Recognition of an acidic surface on a CPCC family protein

A surface rich in carboxylates and exposed backbone is well served by water, and a binder must compensate for the water it displaces. The CPCC family cysteine-rich protein from Bacillaceae poses this problem at a site built largely from loops, where acidic side chains mingle with glycines and tyrosines.

The target sequence is: MQRTQCPCCKCLTLEERGNDDICIVCDWEDDGQDDPYADKVYGGPNGEYSLSQARENFKAHGTMYNKLEYKPSAKEEEIKSLLINTYKKLDFDKYIKKEEAWKEILYYEEALRNERYSSDI

The starting design is a three-helix minibinder of 65 residues: VELDEFERMILDDMRKLAKKRGLTVEEFLRDFKARAEKAKSPVMRRKKMAAVERKKRILEIAASQ

In silico complex, binder last:
Amino acid sequence: MQRTQCPCCKCLTLEERGNDDICIVCDWEDDGQDDPYADKVYGGPNGEYSLSQARENFKAHGTMYNKLEYKPSAKEEEIKSLLINTYKKLDFDKYIKKEEAWKEILYYEEALRNERYSSDI
Amino acid sequence: VELDEFERMILDDMRKLAKKRGLTVEEFLRDFKARAEKAKSPVMRRKKMAAVERKKRILEIAASQ
């Protein structure tokens, strides 16, 4: 499995950096922003959010967006919680069976896409 | 008008990705735009189209230099 970390949520959701892929976990579009320039607002697909603000929003409620802009269904929120928890286990549980964790991650990512009625581009 | 440091990084990324895929940078952008227009989520489509517009502007500035 060849993935790279999203600069916002640190989950291994991206194929490569700087390809404008939208992270399935936190919704950040990866246009290549990162440290040390995380406090600047560059506009474009991420609008008025700096990477630093997106990181804070993710920690607070699981997305780059502020609470007023982010209105997931209860089912979407449940799937996202499971997905985030499995990514955390992958990072911090050194006894985890990684192949099984990745099967769960891929399952939850597909379920989340289906709940949103779209495929990522 | 000149590209700032961030815009130059985006241009460099486009050139690398295009080369990796055997495309010109213009073909790369055309393909990116076509996929963005097919995004089924309105929110995703708007976000991807914002990326298209920024890439287009960057290429136009680069061509003028």
């Amino acid at each position: 499995m060849q993935r790279t970390q999203c600069p916002c949520c640190k989950c291994l959701t991206l194929e490569e950096r700087g390809n404008d892929d939208i992270c399935i976990v936190c919704d950040w579009e990866d246009d290549g922003q990162d440290d040390p320039y995380a406090d600047k607002v560059y506009g474009g697909p991420n609008g008025e959010y700096s990477l630093s603000q997106a990181r804070e929003n993710f920690k607070a409620h699981g997305t780059m967006y502020n609470k007023l802009e982010y209105k997931p269904s209860a089912k979407e929120e449940e799937i996202k919680s499971l997905l985030i928890n499995t990514y955390k286990k992958l990072d911090f549980d050194k006894y985890i069976k990684k192949e099984e964790a990745w099967k769960e991650i891929l399952y939850y990512e597909e379920a989340l896409r289906n709940e949103r009625y779209s495929s990522d581009i | 008008v000149e590209l700032d440091e961030f815009e130059r990084m985006i241009l460099d990324d486009m050139r690398k990705l295009a080369k990796k895929r055997g495309l010109t940078v213009e073909e790369f952008l055309r393909d990116f735009k076509a996929r963005a227009e097919k995004a089924k989520s309105p929110v995703m489509r708007r976000k991807k189209m914002a990326a298209v517009e920024r890439k287009k502007r960057i290429l136009e500035i680069a061509a003028s230099q």

All structures here are computed, and each verdict on binding is a prediction from a modeled interface, not a measurement.

The first candidate combines K20N and R21Y in the binder's first helix, and predicted binding is greatly reduced. Both original side chains form salt bridges with target E16, and R21 also hydrogen-bonds to target N19. The variant cannot be placed reliably, so the loss of positive charge beside E16 is only an inferred cause.

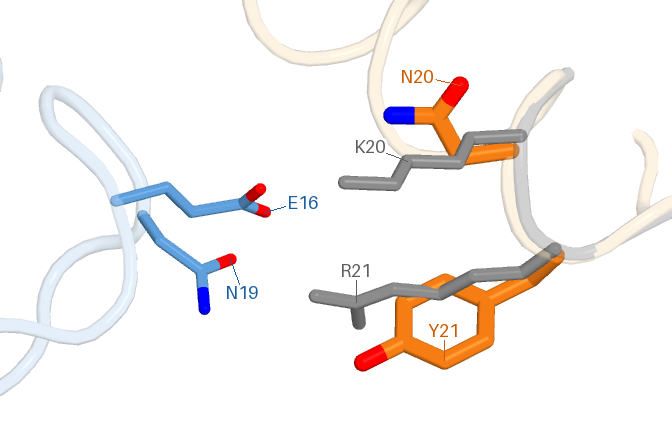
K20N and R21Y, laid onto the earlier pose near target E16 and N19, with old side chains gray, new ones orange and target residues blue. Throughout, dashed lines are the polar contacts of just the one model drawn; the description keeps to bonds found in a majority of the models.

V43W, early in the third helix, makes the design more likely to bind, by the model. Valine has no lasting partner, whereas tryptophan lies against target D27 and Y65 and hydrogen-bonds to the latter. The indole's longer reach probably explains the gain, and this becomes the best design so far.

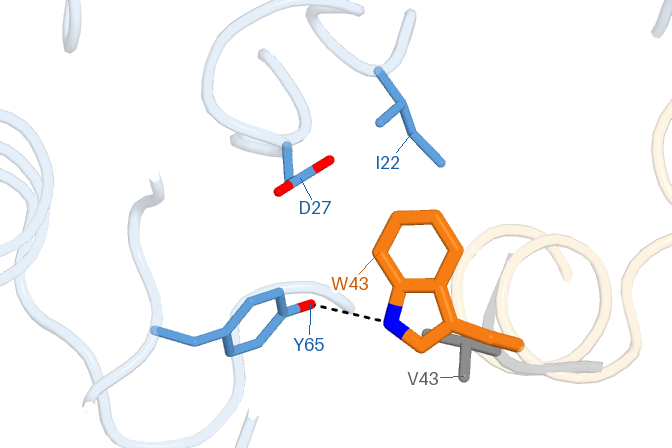
V43W with target I22, D27 and Y65.

With S41Y, in the loop before that helix, the candidate is expected to be a weaker binder. Serine grazes target R116, while tyrosine finds no steady partner and binder R54 loses its packing against target D31. The ring may disturb the loop's fit, and serine stays.

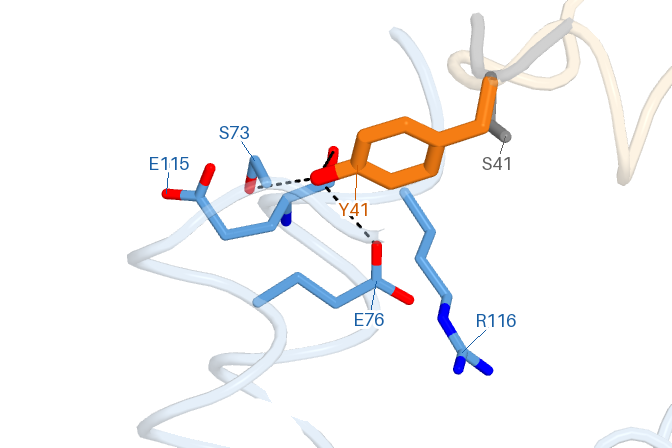
S41Y, with the old binder laid onto the new pose, near target S73, E76, E115 and R116.

Pairing K40N in the loop with R54A in the third helix sharply reduces predicted binding. Asparagine settles against target Y117, but alanine gives up arginine's packing and salt bridge with target D31 and its hydrogen bond to the backbone of target G43. Nearby packing on target P45 and D20 also goes. Losing arginine is the likelier cause, though the swaps are not separated, and neither is kept.

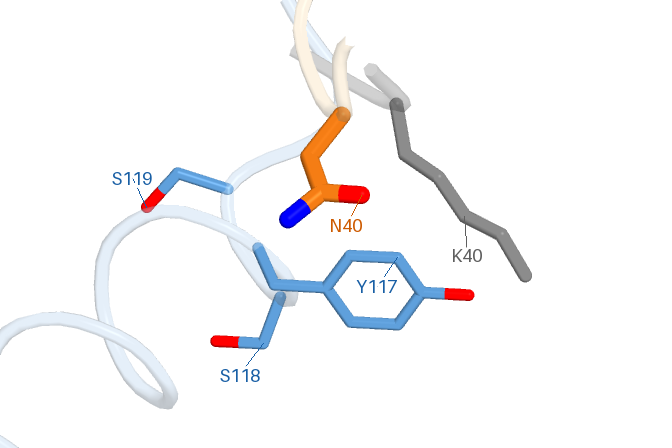
K40N with target Y117, S118 and S119.

The loop swap A39L leaves predicted binding essentially unchanged. A glancing contact with target I121 becomes an equally faint one with Y117, so the larger side chain apparently buries little. Alanine remains.

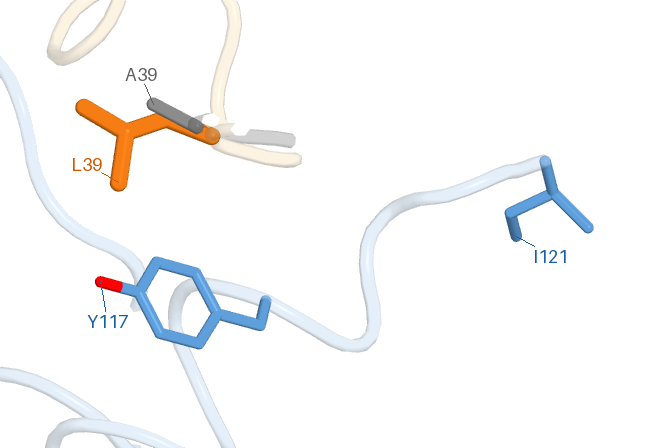
A39L with target Y117 and I121.

E5H, in the first helix, is about as likely to bind as the best design so far, by the model. Unlike the unengaged glutamate, histidine rests on target Y37 and hydrogen-bonds to target Y42. The binder also shifts, trading contacts elsewhere in a way that may offset these additions. The swap is not adopted.

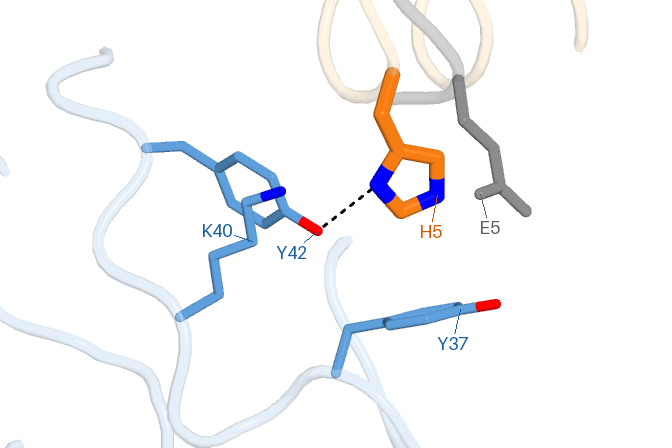
E5H with target Y37, K40 and Y42.

Predicted binding holds about level with R21I. Isoleucine abandons arginine's links to target E16 and N19, which suggests that they are dispensable, perhaps because binder K20 still pairs with E16. The best design so far retains arginine.

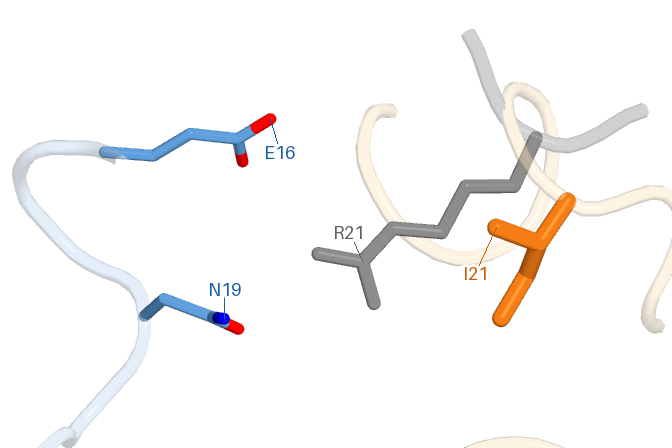
R21I with target E16 and N19.

K40R together with R54M is expected to give a weaker binder. The new loop arginine only brushes target Y117. Methionine touches target G44 but replaces neither the salt bridge to D31 nor the backbone hydrogen bond to G43. The pair is dropped. Both candidates lacking binder R54 fall behind, which points to its polar tip, although both also alter binder K40.

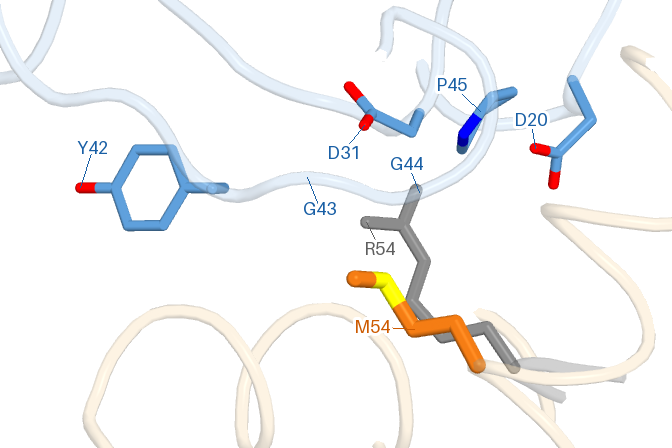
R54M with target D20, D31, Y42, G43, G44 and P45.

Combining F6Y in the first helix with M44V in the third improves predicted binding. Tyrosine preserves phenylalanine's packing on target D31 and Y42, exchanges Q33 for G44, and adds a hydrogen bond to D31, a natural partner for a hydroxyl. Valine sits against target I22, whereas methionine lies on Y117 in the preceding design. The binder shifts, and its E5 forms a salt bridge with target K40. Neither swap can be credited alone, and both are carried forward.

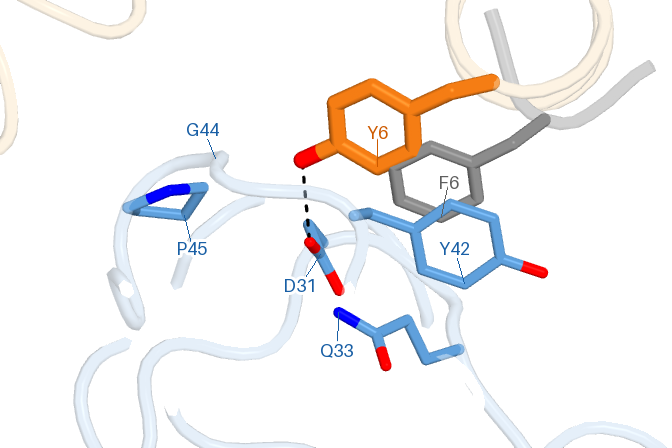
F6Y with target D31, Q33, Y42, G44 and P45.

On this new background, V44I makes little difference to predicted binding. Isoleucine maintains contact with target I22 and extends to Y117, but the extra packing seems to be worth little. Valine stays.

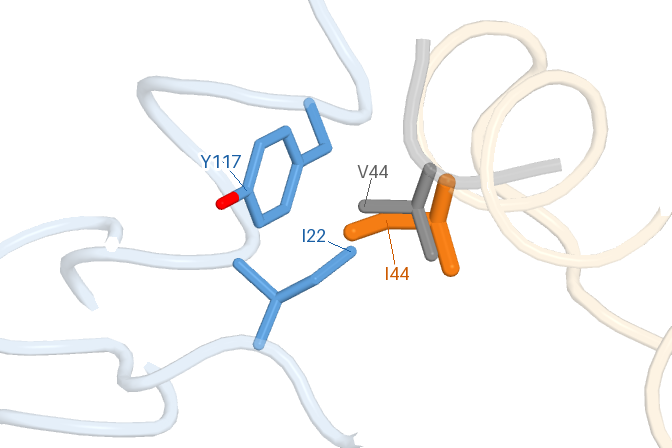
V44I with target I22 and Y117.

A candidate bearing K47R and K55H, both in the third helix, is far less likely to bind, by the model. Arginine preserves the salt bridge to target E29 and the bond to the P45 backbone, giving up packing on E29 while gaining a hydrogen bond to Y65. Histidine, mostly uncharged at neutral pH, turns a salt bridge with target D20 into a hydrogen bond. Either the lost charge or arginine's bulk could be responsible, and both lysines are retained.

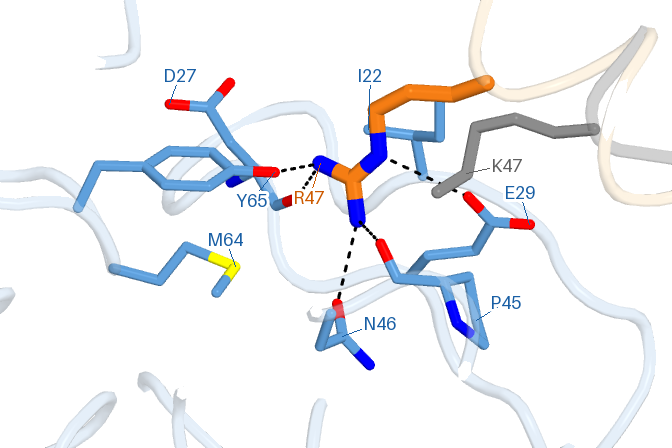
K47R with target I22, E29, P45 and Y65 and their neighbors.

When L23M accompanies V44I, predicted binding is about the same. Binder position 23, in a loop, has no steady contact with either side chain, and isoleucine again adds contact with target Y117. Neither swap is taken up.

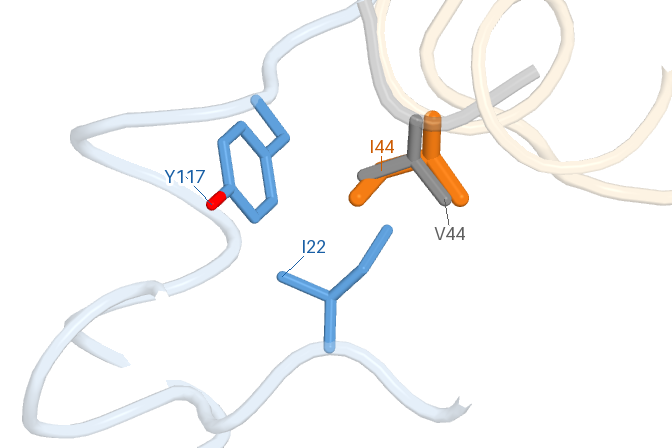
V44I, from the paired swap, with target I22 and Y117.

P42R, at the start of the third helix, is expected to make a much weaker binder. Proline has no persistent target contact, and the variant yields no trustworthy arrangement, so contacts do not explain the drop. The candidate is set aside.

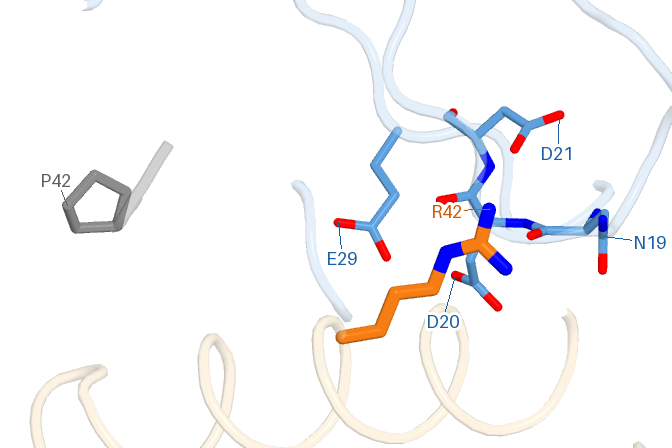
P42R, laid onto the earlier pose, with target N19, D20, D21 and E29.

Predicted binding falls steeply with K20A and K40P. Alanine removes the first helix's K20 salt bridge to target E16, and proline loses lysine's packing on target Y117. Binder V44 and K47 also lose packing on target I22 and E29, respectively. Lost charge and a constrained loop may both contribute, and the pair is discarded.

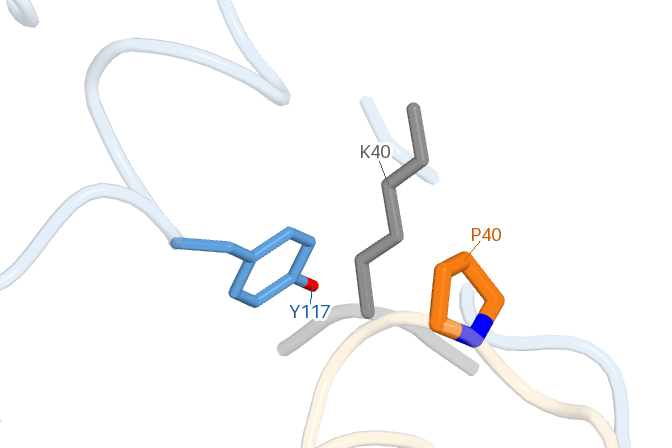
K40P with target Y117.

E5Q, joined by F32G in the second helix, leaves the design less likely to bind, by the model. Glutamine forfeits the salt bridge to target K40, while glycine removes the ring that covers target N19 and D20 and may also loosen the helix. Their separate costs are unknown, and neither is kept.

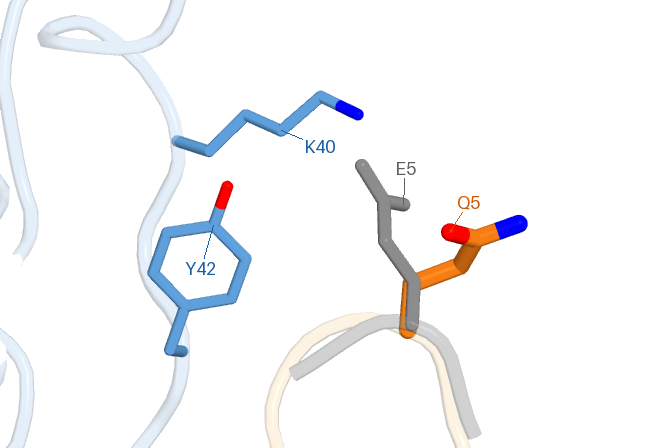
E5Q with target K40 and Y42.

The third-helix pair P42R and K48L is expected to give a stronger binder. Where proline is unengaged, arginine lies against target D120 and hydrogen-bonds to it through the binder's backbone. Leucine surrenders lysine's salt bridge to target D21 and only skims D20. Binder R35 now pairs with target D21 and bonds to the N19 backbone, while binder S41 bonds to target D120. Since P42R alone fares badly, K48L may permit this rearrangement, though it is not tested alone. This becomes the best design so far.

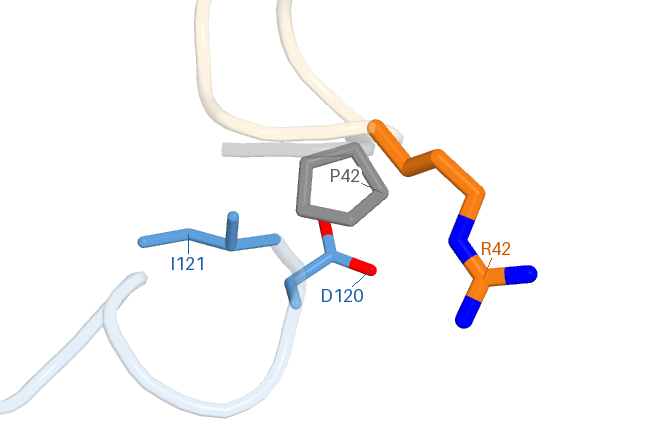
P42R with target D120 and I121.

With Y6E and K20N in the first helix, predicted binding is greatly reduced. The swaps remove the ring that meets target D31, Y42 and G44 and the charge that pairs with target E16. No dependable placement emerges, so repulsion between the new glutamate and target D31 is only a possibility. Both are rejected.

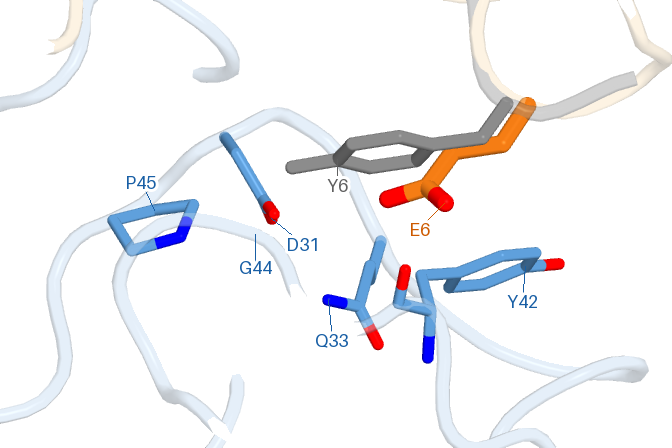
Y6E, laid onto the earlier pose, with target D31, Q33, Y42, G44 and P45.

The best design overall carries F6Y, P42R, V43W, M44V and K48L. Its interface is modeled with confidence, and it is expected to be a much stronger binder than the start. Its sequence is: VELDEYERMILDDMRKLAKKRGLTVEEFLRDFKARAEKAKSRWVRRKLMAAVERKKRILEIAASQ

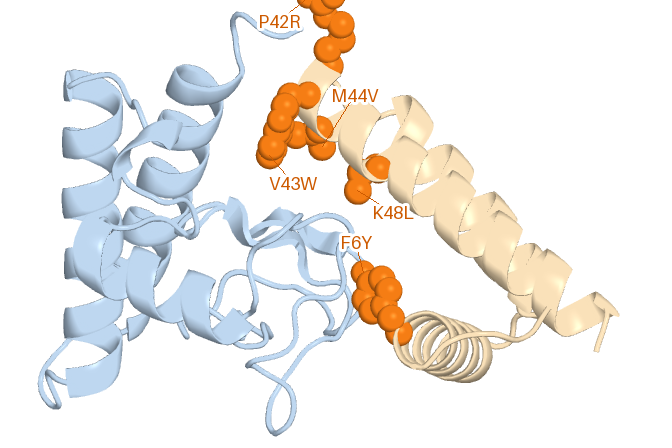
The final complex, with the target pale blue, the binder pale orange and side chains that differ from the start as orange spheres.

The predictions favor a binder that meets this target's carboxylates with well-placed positive charges: binder K20 at target E16, R35 at D21, K47 at E29 and K55 at D20. Binder E5 supplies the reverse pairing with target K40. Arginine also appears preferable at binder position 54, although it is not among the final contacts, while R21 is replaceable. Much of this evidence comes from paired swaps, so individual contributions remain inferred.

Around these charges, the model favors aromatic side chains: tyrosine at binder position 6 against target D31 and Y42, phenylalanine at 32 over target D20, and tryptophan at 43 against target I22 and Y117. Valine and isoleucine serve about equally at binder position 44, and arginine at 42 is favored only alongside leucine at 48. The predictions argue against tyrosine at binder position 41 and against combinations that strip the charge from binder positions 20, 54 or 55 or the ring from 6 or 32.